Nanobody substitutions against a bacterial capsid protein

The target is a bacterial capsid protein with this sequence: MARGDMKVKNISVGLEKEVLNRKECEATAMTVDFTSVVKTADNGEKIVPAGTPVDKDGRPVSATPWTGAIGLLRHDVYESRPQAAVLKKAYIHTKRAQENSGLTYDAALVAALVNAGCRIVFEEAATPIVGTIPAAQS

The starting nanobody, numbered sequentially rather than by an antibody scheme, is: EVQLVESGGGLVQPGGSLTLSCAASGFTFSKSFNAWYRQAPGKKRELVAYIYSDGGTDYMKSVKGRFTISRDNAKNSVYLQMNSLRAEDTAVYYCAAVPDYKLELYWGQGTLVTVSS

Here is the predicted structure of the unmutated complex.
Amino acid sequence: MARGDMKVKNISVGLEKEVLNRKECEATAMTVDFTSVVKTADNGEKIVPAGTPVDKDGRPVSATPWTGAIGLLRHDVYESRPQAAVLKKAYIHTKRAQENSGLTYDAALVAALVNAGCRIVFEEAATPIVGTIPAAQS
Amino acid sequence: EVQLVESGGGLVQPGGSLTLSCAASGFTFSKSFNAWYRQAPGKKRELVAYIYSDGGTDYMKSVKGRFTISRDNAKNSVYLQMNSLRAEDTAVYYCAAVPDYKLELYWGQGTLVTVSS
């Protein structure tokens, strides 16, 4: 298989938990507060999935109006290791992040993140670029 | 292309009222989320109020009860009625919108509101 045949959609085969759509990101370190967390992983440990918004105190923010959201979790975070990277600037693969977090993002989340000084861009998956097909079609 | 054009800013005395308007084009306005932000000198820009396409609204705590956001889909416009104005409301006010096809916030140019005696 020639390297030029690697398709964008095939990247997602190994990346189903990857919330980023582009490699460029900025994150800050934060400790997630598990006090109100009820979701558990298979081993019974509390988990906050990647793509979940969090507030300034590390509390998950899970529904509209997303009050206090200051960024999105870069990775799944477990109670046994609650230190997390919180994305402040990133290009988010919207479908993967929603599927992983179990959340549906809306415009109020965008407004809250901008209010917190974030530069988060929610992107749809790109159509795979295959070999010889011209890029301009309009 | 998305365009948002604010108007209605100006000088007003404390306790006064002012209506800001924002005319939108380049997207399906009736399905959009709309917001007002403001930025006072030397401060971070902050969300003031927003309105969903179905009319649901919310406000920052300091303006609740004094400011009202509204929309007129026939005129592709969003408004901010500002009552009981205080010196702390002095800022450049920005109209913003999220169209229904993309979770991206688009900005107007801003309109200055000055509240002083």

All structures and binding effects described here are computed predictions, and none has been measured.

What happens with K102S/L103F in the binder's CDR3?

Result: The pair is predicted to weaken binding greatly. Binder L103 rests against target Y105, D106, V110 and F122, where a loop, a helix and a strand meet, while K102 has no lasting contact. The candidate has no reliable bound pose. A rigid ring may fit this junction less well than leucine, but the two substitutions are not tested separately.

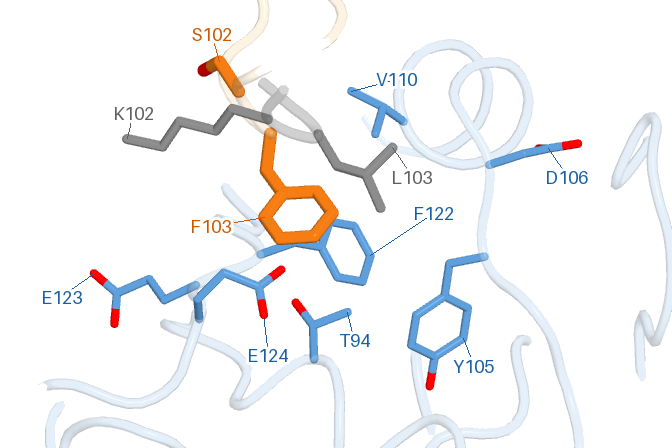
K102S/L103F is overlaid on the earlier pose, with old side chains in gray, new ones in orange, and target residues including Y105, D106, V110 and F122 in blue. Throughout, dashed lines are the polar contacts of just the one model drawn; some don't hold up in repeat predictions, and the text doesn't count them.

How does F33W in CDR1 fare?

Result: It is expected to hurt badly. Binder F33 lies across target A107, A108 and A111, helical alanines whose short side chains offer a shallow nonpolar surface. With tryptophan, the binder cannot be placed with confidence, perhaps because the double ring needs more room than is available.

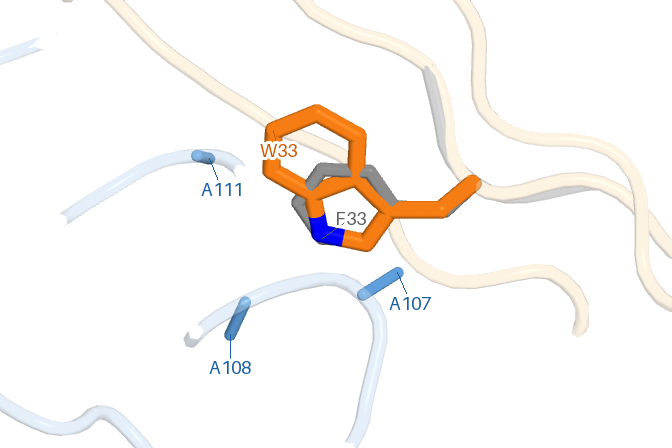
F33W is overlaid on the earlier pose beside target A107, A108 and A111.

What does F33V do at the same position?

Result: Valine is predicted to be very harmful too, and no dependable complex emerges. It is nonpolar but short and branched, so it probably cannot cover the three target alanines as the phenyl ring does.

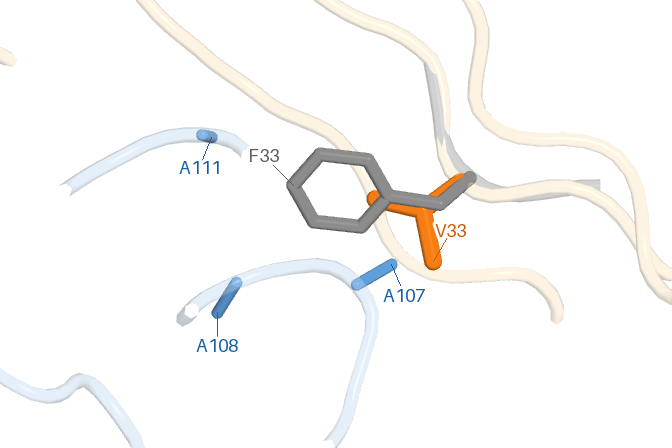
F33V appears on the earlier pose with target A107, A108 and A111.

What is the effect of Y50M/V98L, spanning CDR2 and CDR3?

Result: This candidate is predicted to be strongly deleterious. Beforehand, binder Y50 only grazes target P65, and binder V98 sits against target A107 and V110. Afterward the pose is uncertain. The longer leucine could crowd the helix, or the ring at position 50 could matter more than its light contact suggests.

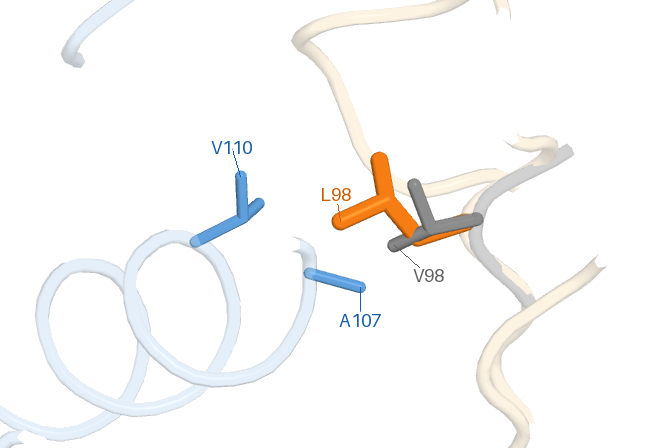
V98L is superimposed on the earlier pose near target A107 and V110.

How does the design respond to L103Y in CDR3?

Result: The substitution is predicted to weaken binding sharply. Leucine's fit against target Y105, D106, V110 and F122 gives way to an unreliable pose. Because this substitution is made alone, it supports the inference that the site suits a branched aliphatic side chain better than a large ring.

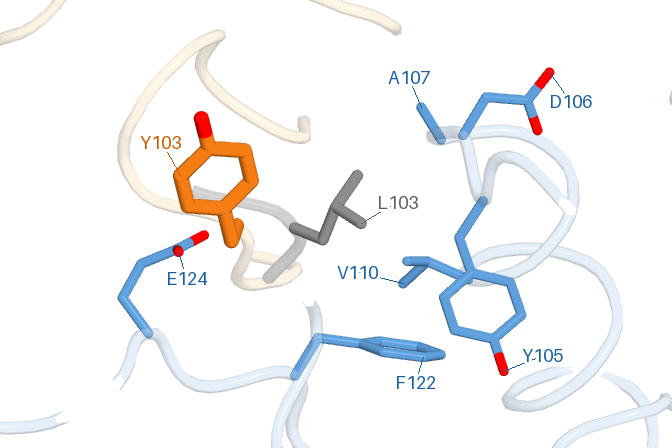
L103Y is overlaid on the earlier pose among target Y105, D106, V110 and F122.

What comes of F33Y in CDR1?

Result: It is predicted to be highly harmful, leaving no trustworthy bound arrangement. Tyrosine adds only a hydroxyl to the ring that covers target A107, A108 and A111. Alanine side chains cannot hydrogen bond, so that group may be left without a partner or simply lack space.

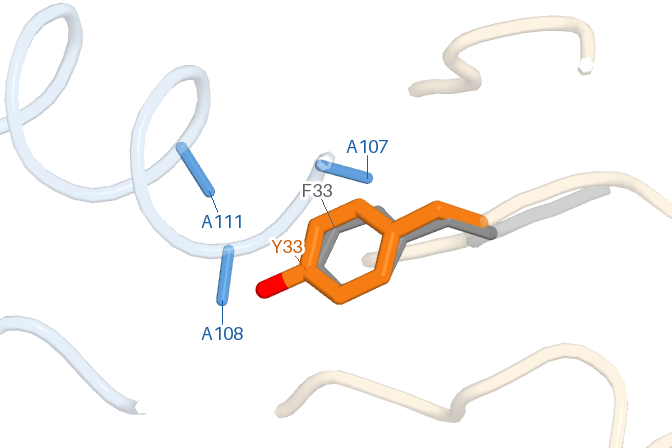
F33Y is set on the earlier pose next to target A107, A108 and A111.

How does F33L/Y52D, in CDR1 and CDR2, compare?

Result: Together they are expected to hurt severely, so the starting sequence remains the best design so far. Binder Y52 hydrogen bonds to target T64 and leans on A108, which binder F33 also touches. With both rings gone, the placement is uncertain. Aspartate is probably too short and polar to bridge the loop and helix, though its share of the loss is unknown.

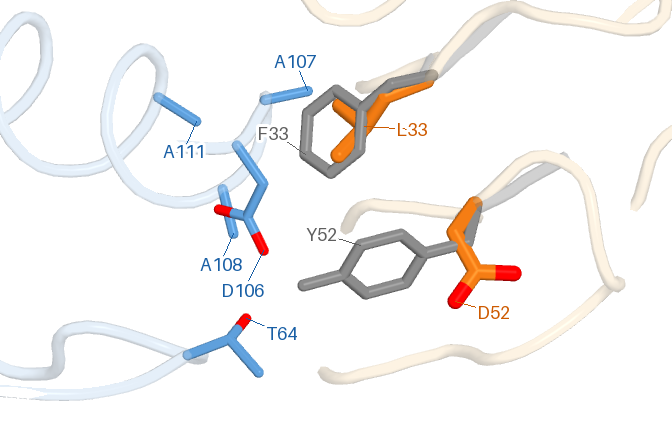
F33L/Y52D is overlaid on the earlier pose with target T64, A107, A108 and A111.

What does D58Y do in CDR2?

Result: It is predicted to strengthen binding greatly and is carried forward. Binder D58 has no persistent contact, whereas tyrosine brushes target loop residues P65 and T67. Elsewhere, binder Y50 settles against target A108, and binder L47 loses its contact with target A111. Replacing a charge with an aromatic ring may improve how CDR2 sits, since the light new contacts alone hardly explain so large a gain.

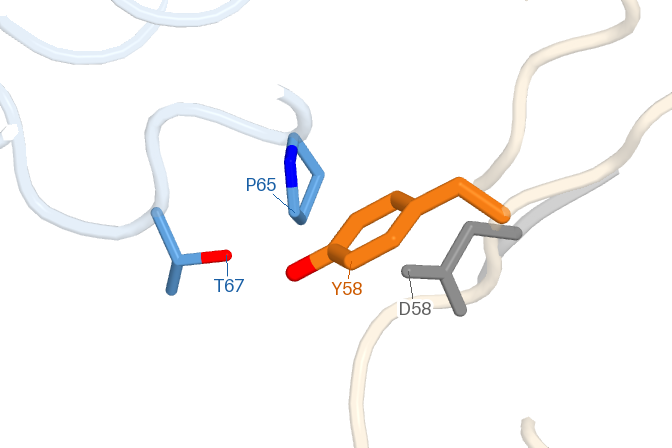
D58Y is shown with target P65 and T67.

With Y58 in place, how does Y50F/Y101G in CDR2 and CDR3 fare?

Result: The pair is predicted to be beneficial, and both substitutions join the best design so far. Binder F50 rests on target A108 as the tyrosine does, so that contact does not need the hydroxyl. Binder position 101 has no consistent contact before or after. The contacts do not explain the gain, and neither substitution can be credited alone.

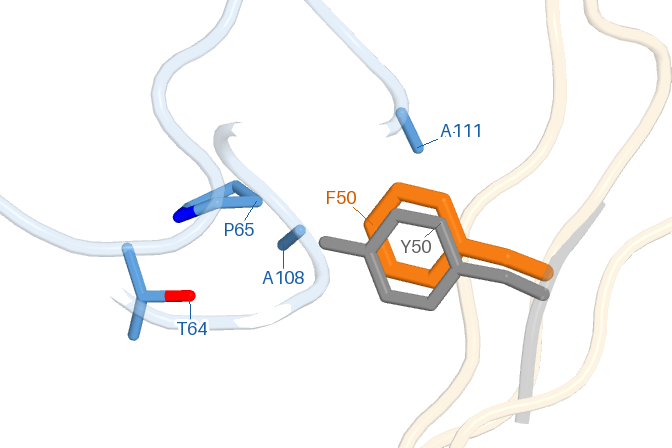
Y50F is shown near target T64, P65, A108 and A111.

What is the effect of V98T in CDR3?

Result: Threonine is predicted to be strongly deleterious. It lies against target A107 just as valine does, but the binder's pose moves. Exchanging a methyl for a hydroxyl in a side chain of similar shape may put a polar group in an awkward spot, though the retained contact offers no clear cause.

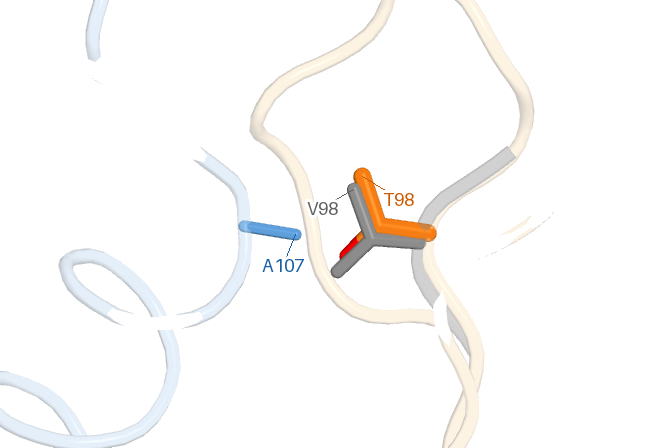
V98T is shown beside target A107.

What happens with Y58L in CDR2?

Result: This substitution is expected to hurt a great deal. Binder Y58 only skims target T67 in the best design so far, yet with leucine no convincing complex forms. Tyrosine outranks both aspartate and leucine, which suggests that its ring, reach or hydroxyl matters and that removing the charge is not enough.

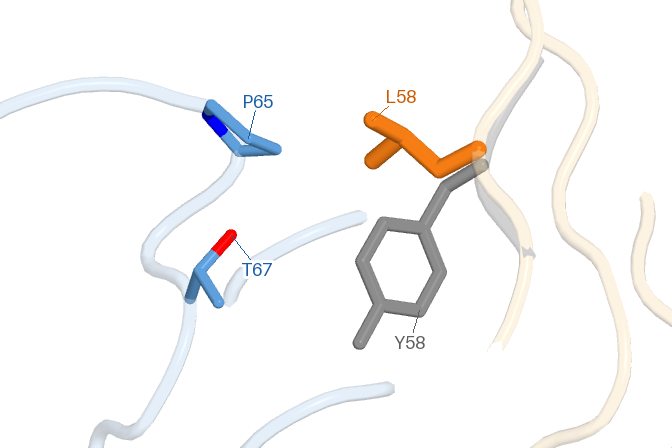
Y58L appears alongside target P65 and T67.

How does F33Y in CDR1 fare on a binder that now carries F50, Y58 and G101?

Result: Once again it is predicted to weaken binding greatly. Phenylalanine still covers target A107, A108 and A111, and the tyrosine version cannot be placed reliably. The same outcome in two backgrounds points to a local intolerance of the hydroxyl.

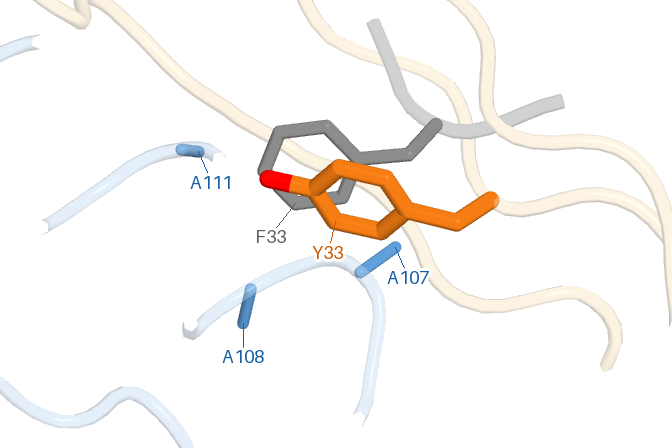
F33Y is shown against target A107, A108 and A111.

What comes of Y52M/V98F in CDR2 and CDR3?

Result: The combination is predicted to be very harmful, and its pose is unresolved. Methionine lacks both the hydroxyl and the ring of binder Y52, which bonds to target T64 and rests on A108. Phenylalanine adds considerable bulk where binder V98 meets target A107. Either substitution could account for the loss.

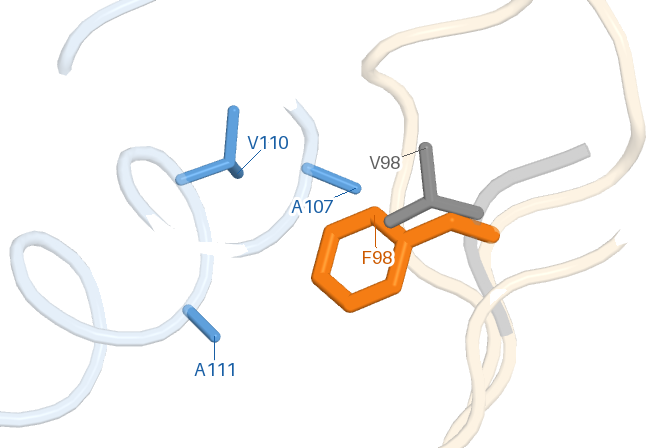
V98F is shown with target A107, V110 and A111.

How does the design respond to E104D/L105V in CDR3?

Result: Shortening both side chains is expected to hurt badly. Binder E104 makes glancing contact with target V110, while binder L105 nestles against target V110 and V114. The candidate has no dependable pose. Valine may fail to span those two helical turns, although an effect of the aspartate cannot be excluded.

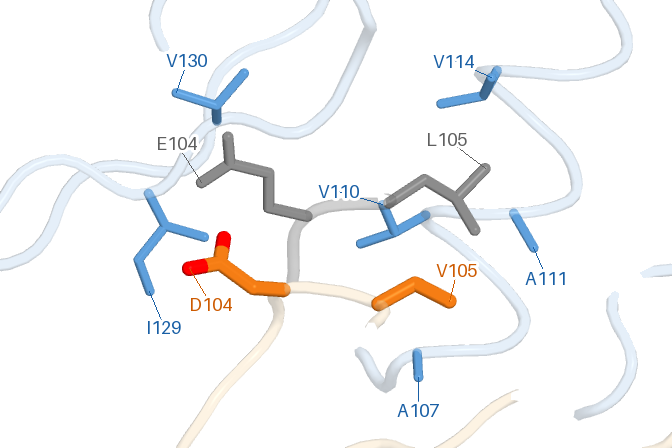
E104D/L105V is shown with target residues including A107, V110, A111 and V114.

What does V98S do in CDR3?

Result: Serine is predicted to be helpful and is carried forward. Where valine presses on target A107, serine only brushes it, so added packing is not the reason. Polarity alone is an unlikely explanation too, given the outcome with threonine. Being small and unbranched, serine may leave room for the helix while turning its hydroxyl more freely.

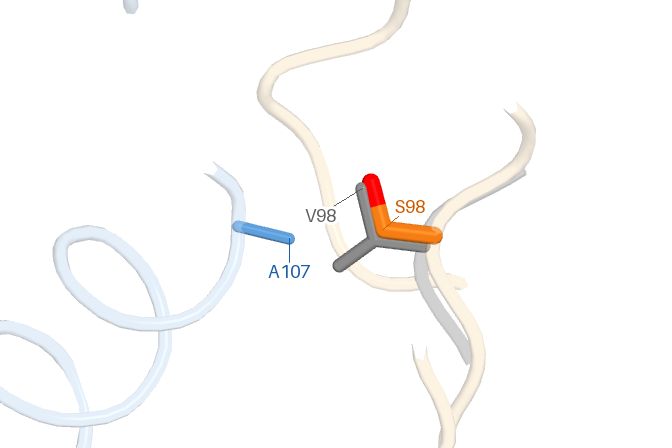
V98S is shown next to target A107.

How does S98H/L103M in CDR3 compare?

Result: The pair is predicted to be severely deleterious, with no credible bound arrangement. Histidine puts a ring where binder S98 lightly meets target A107, and methionine replaces the branched leucine lodged against target Y105, D106, V110 and F122. Crowding at the first site and a looser fit at the second are both plausible.

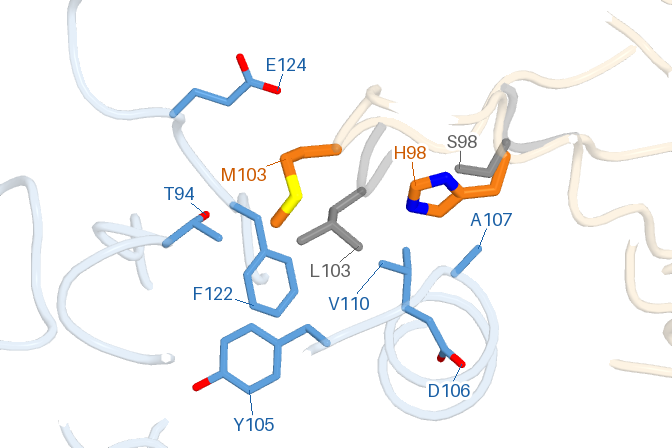
S98H/L103M is overlaid on the earlier pose near target Y105, D106, A107, V110 and F122.

What is the effect of L105W in CDR3?

Result: Tryptophan is predicted to weaken binding sharply. Binder L105 fits against target V110 and V114, but with the larger residue the binder's position becomes uncertain. The indole is probably too bulky for this stretch of helix, where binder Y37 and W107 also gather around target V114.

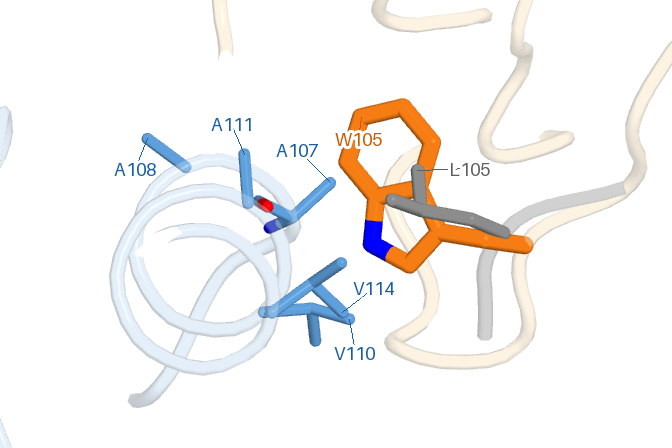
L105W is superimposed on the earlier pose with target A107, A108, V110, A111 and V114.

The highest-ranked design in the series carries Y50F/D58Y/V98S/Y101G. It is predicted to bind far more strongly than the start, and its interface is modelled with confidence.

Its sequence is: EVQLVESGGGLVQPGGSLTLSCAASGFTFSKSFNAWYRQAPGKKRELVAFIYSDGGTYYMKSVKGRFTISRDNAKNSVYLQMNSLRAEDTAVYYCAASPDGKLELYWGQGTLVTVSS

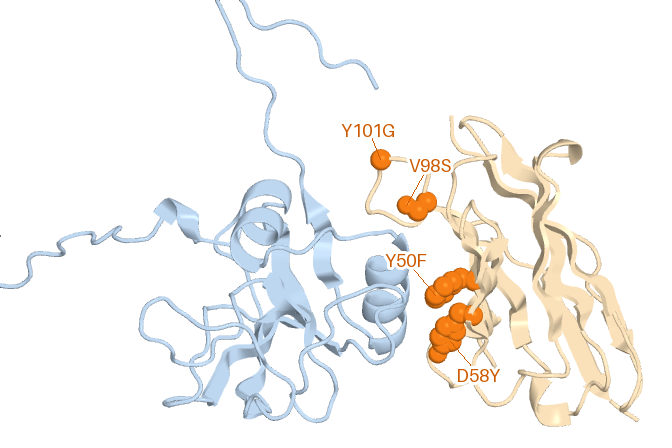
The whole final complex is shown with the target in pale blue, the binder in pale orange, and side chains that differ from the start as orange spheres.

What does this target want from a binder?

The predictions favor closely sized nonpolar side chains along the target's helical face from A107 to N115. Binder F33 covers target A107, A108 and A111, and binder L105 spans target V110 and V114. Binder L103 occupies the junction of target Y105, D106, V110 and F122. The framework takes part too, with binder Y37 against target A111 and V114, and binder W107 against target V114.

Hydrogen bonds accompany this packing in the model. They run from binder Y52 to target T64, from binder Y37 to the backbone of target A111, and from the backbone of binder L47 to target N115. The framework residues are never varied and Y52 changes only in pairs, so their importance is inferred mainly from contacts.

Around that core, the predictions favor tyrosine at binder position 58, near the target's P65 and T67, and serine at position 98, near target A107. Both positions matter despite their light contacts. Binder F50, resting on target P65 and A108, is favored together with G101.

The predictions argue against tryptophan, valine or tyrosine at binder position 33, leucine or aspartate at 58, threonine at 98, tyrosine at 103 and tryptophan at 105. Larger residues at 98, other replacements at 52 or 103, and valine at 105 also look unfavorable, though only paired substitutions test them. On this surface, even one added hydroxyl can be enough to undo the predicted fit.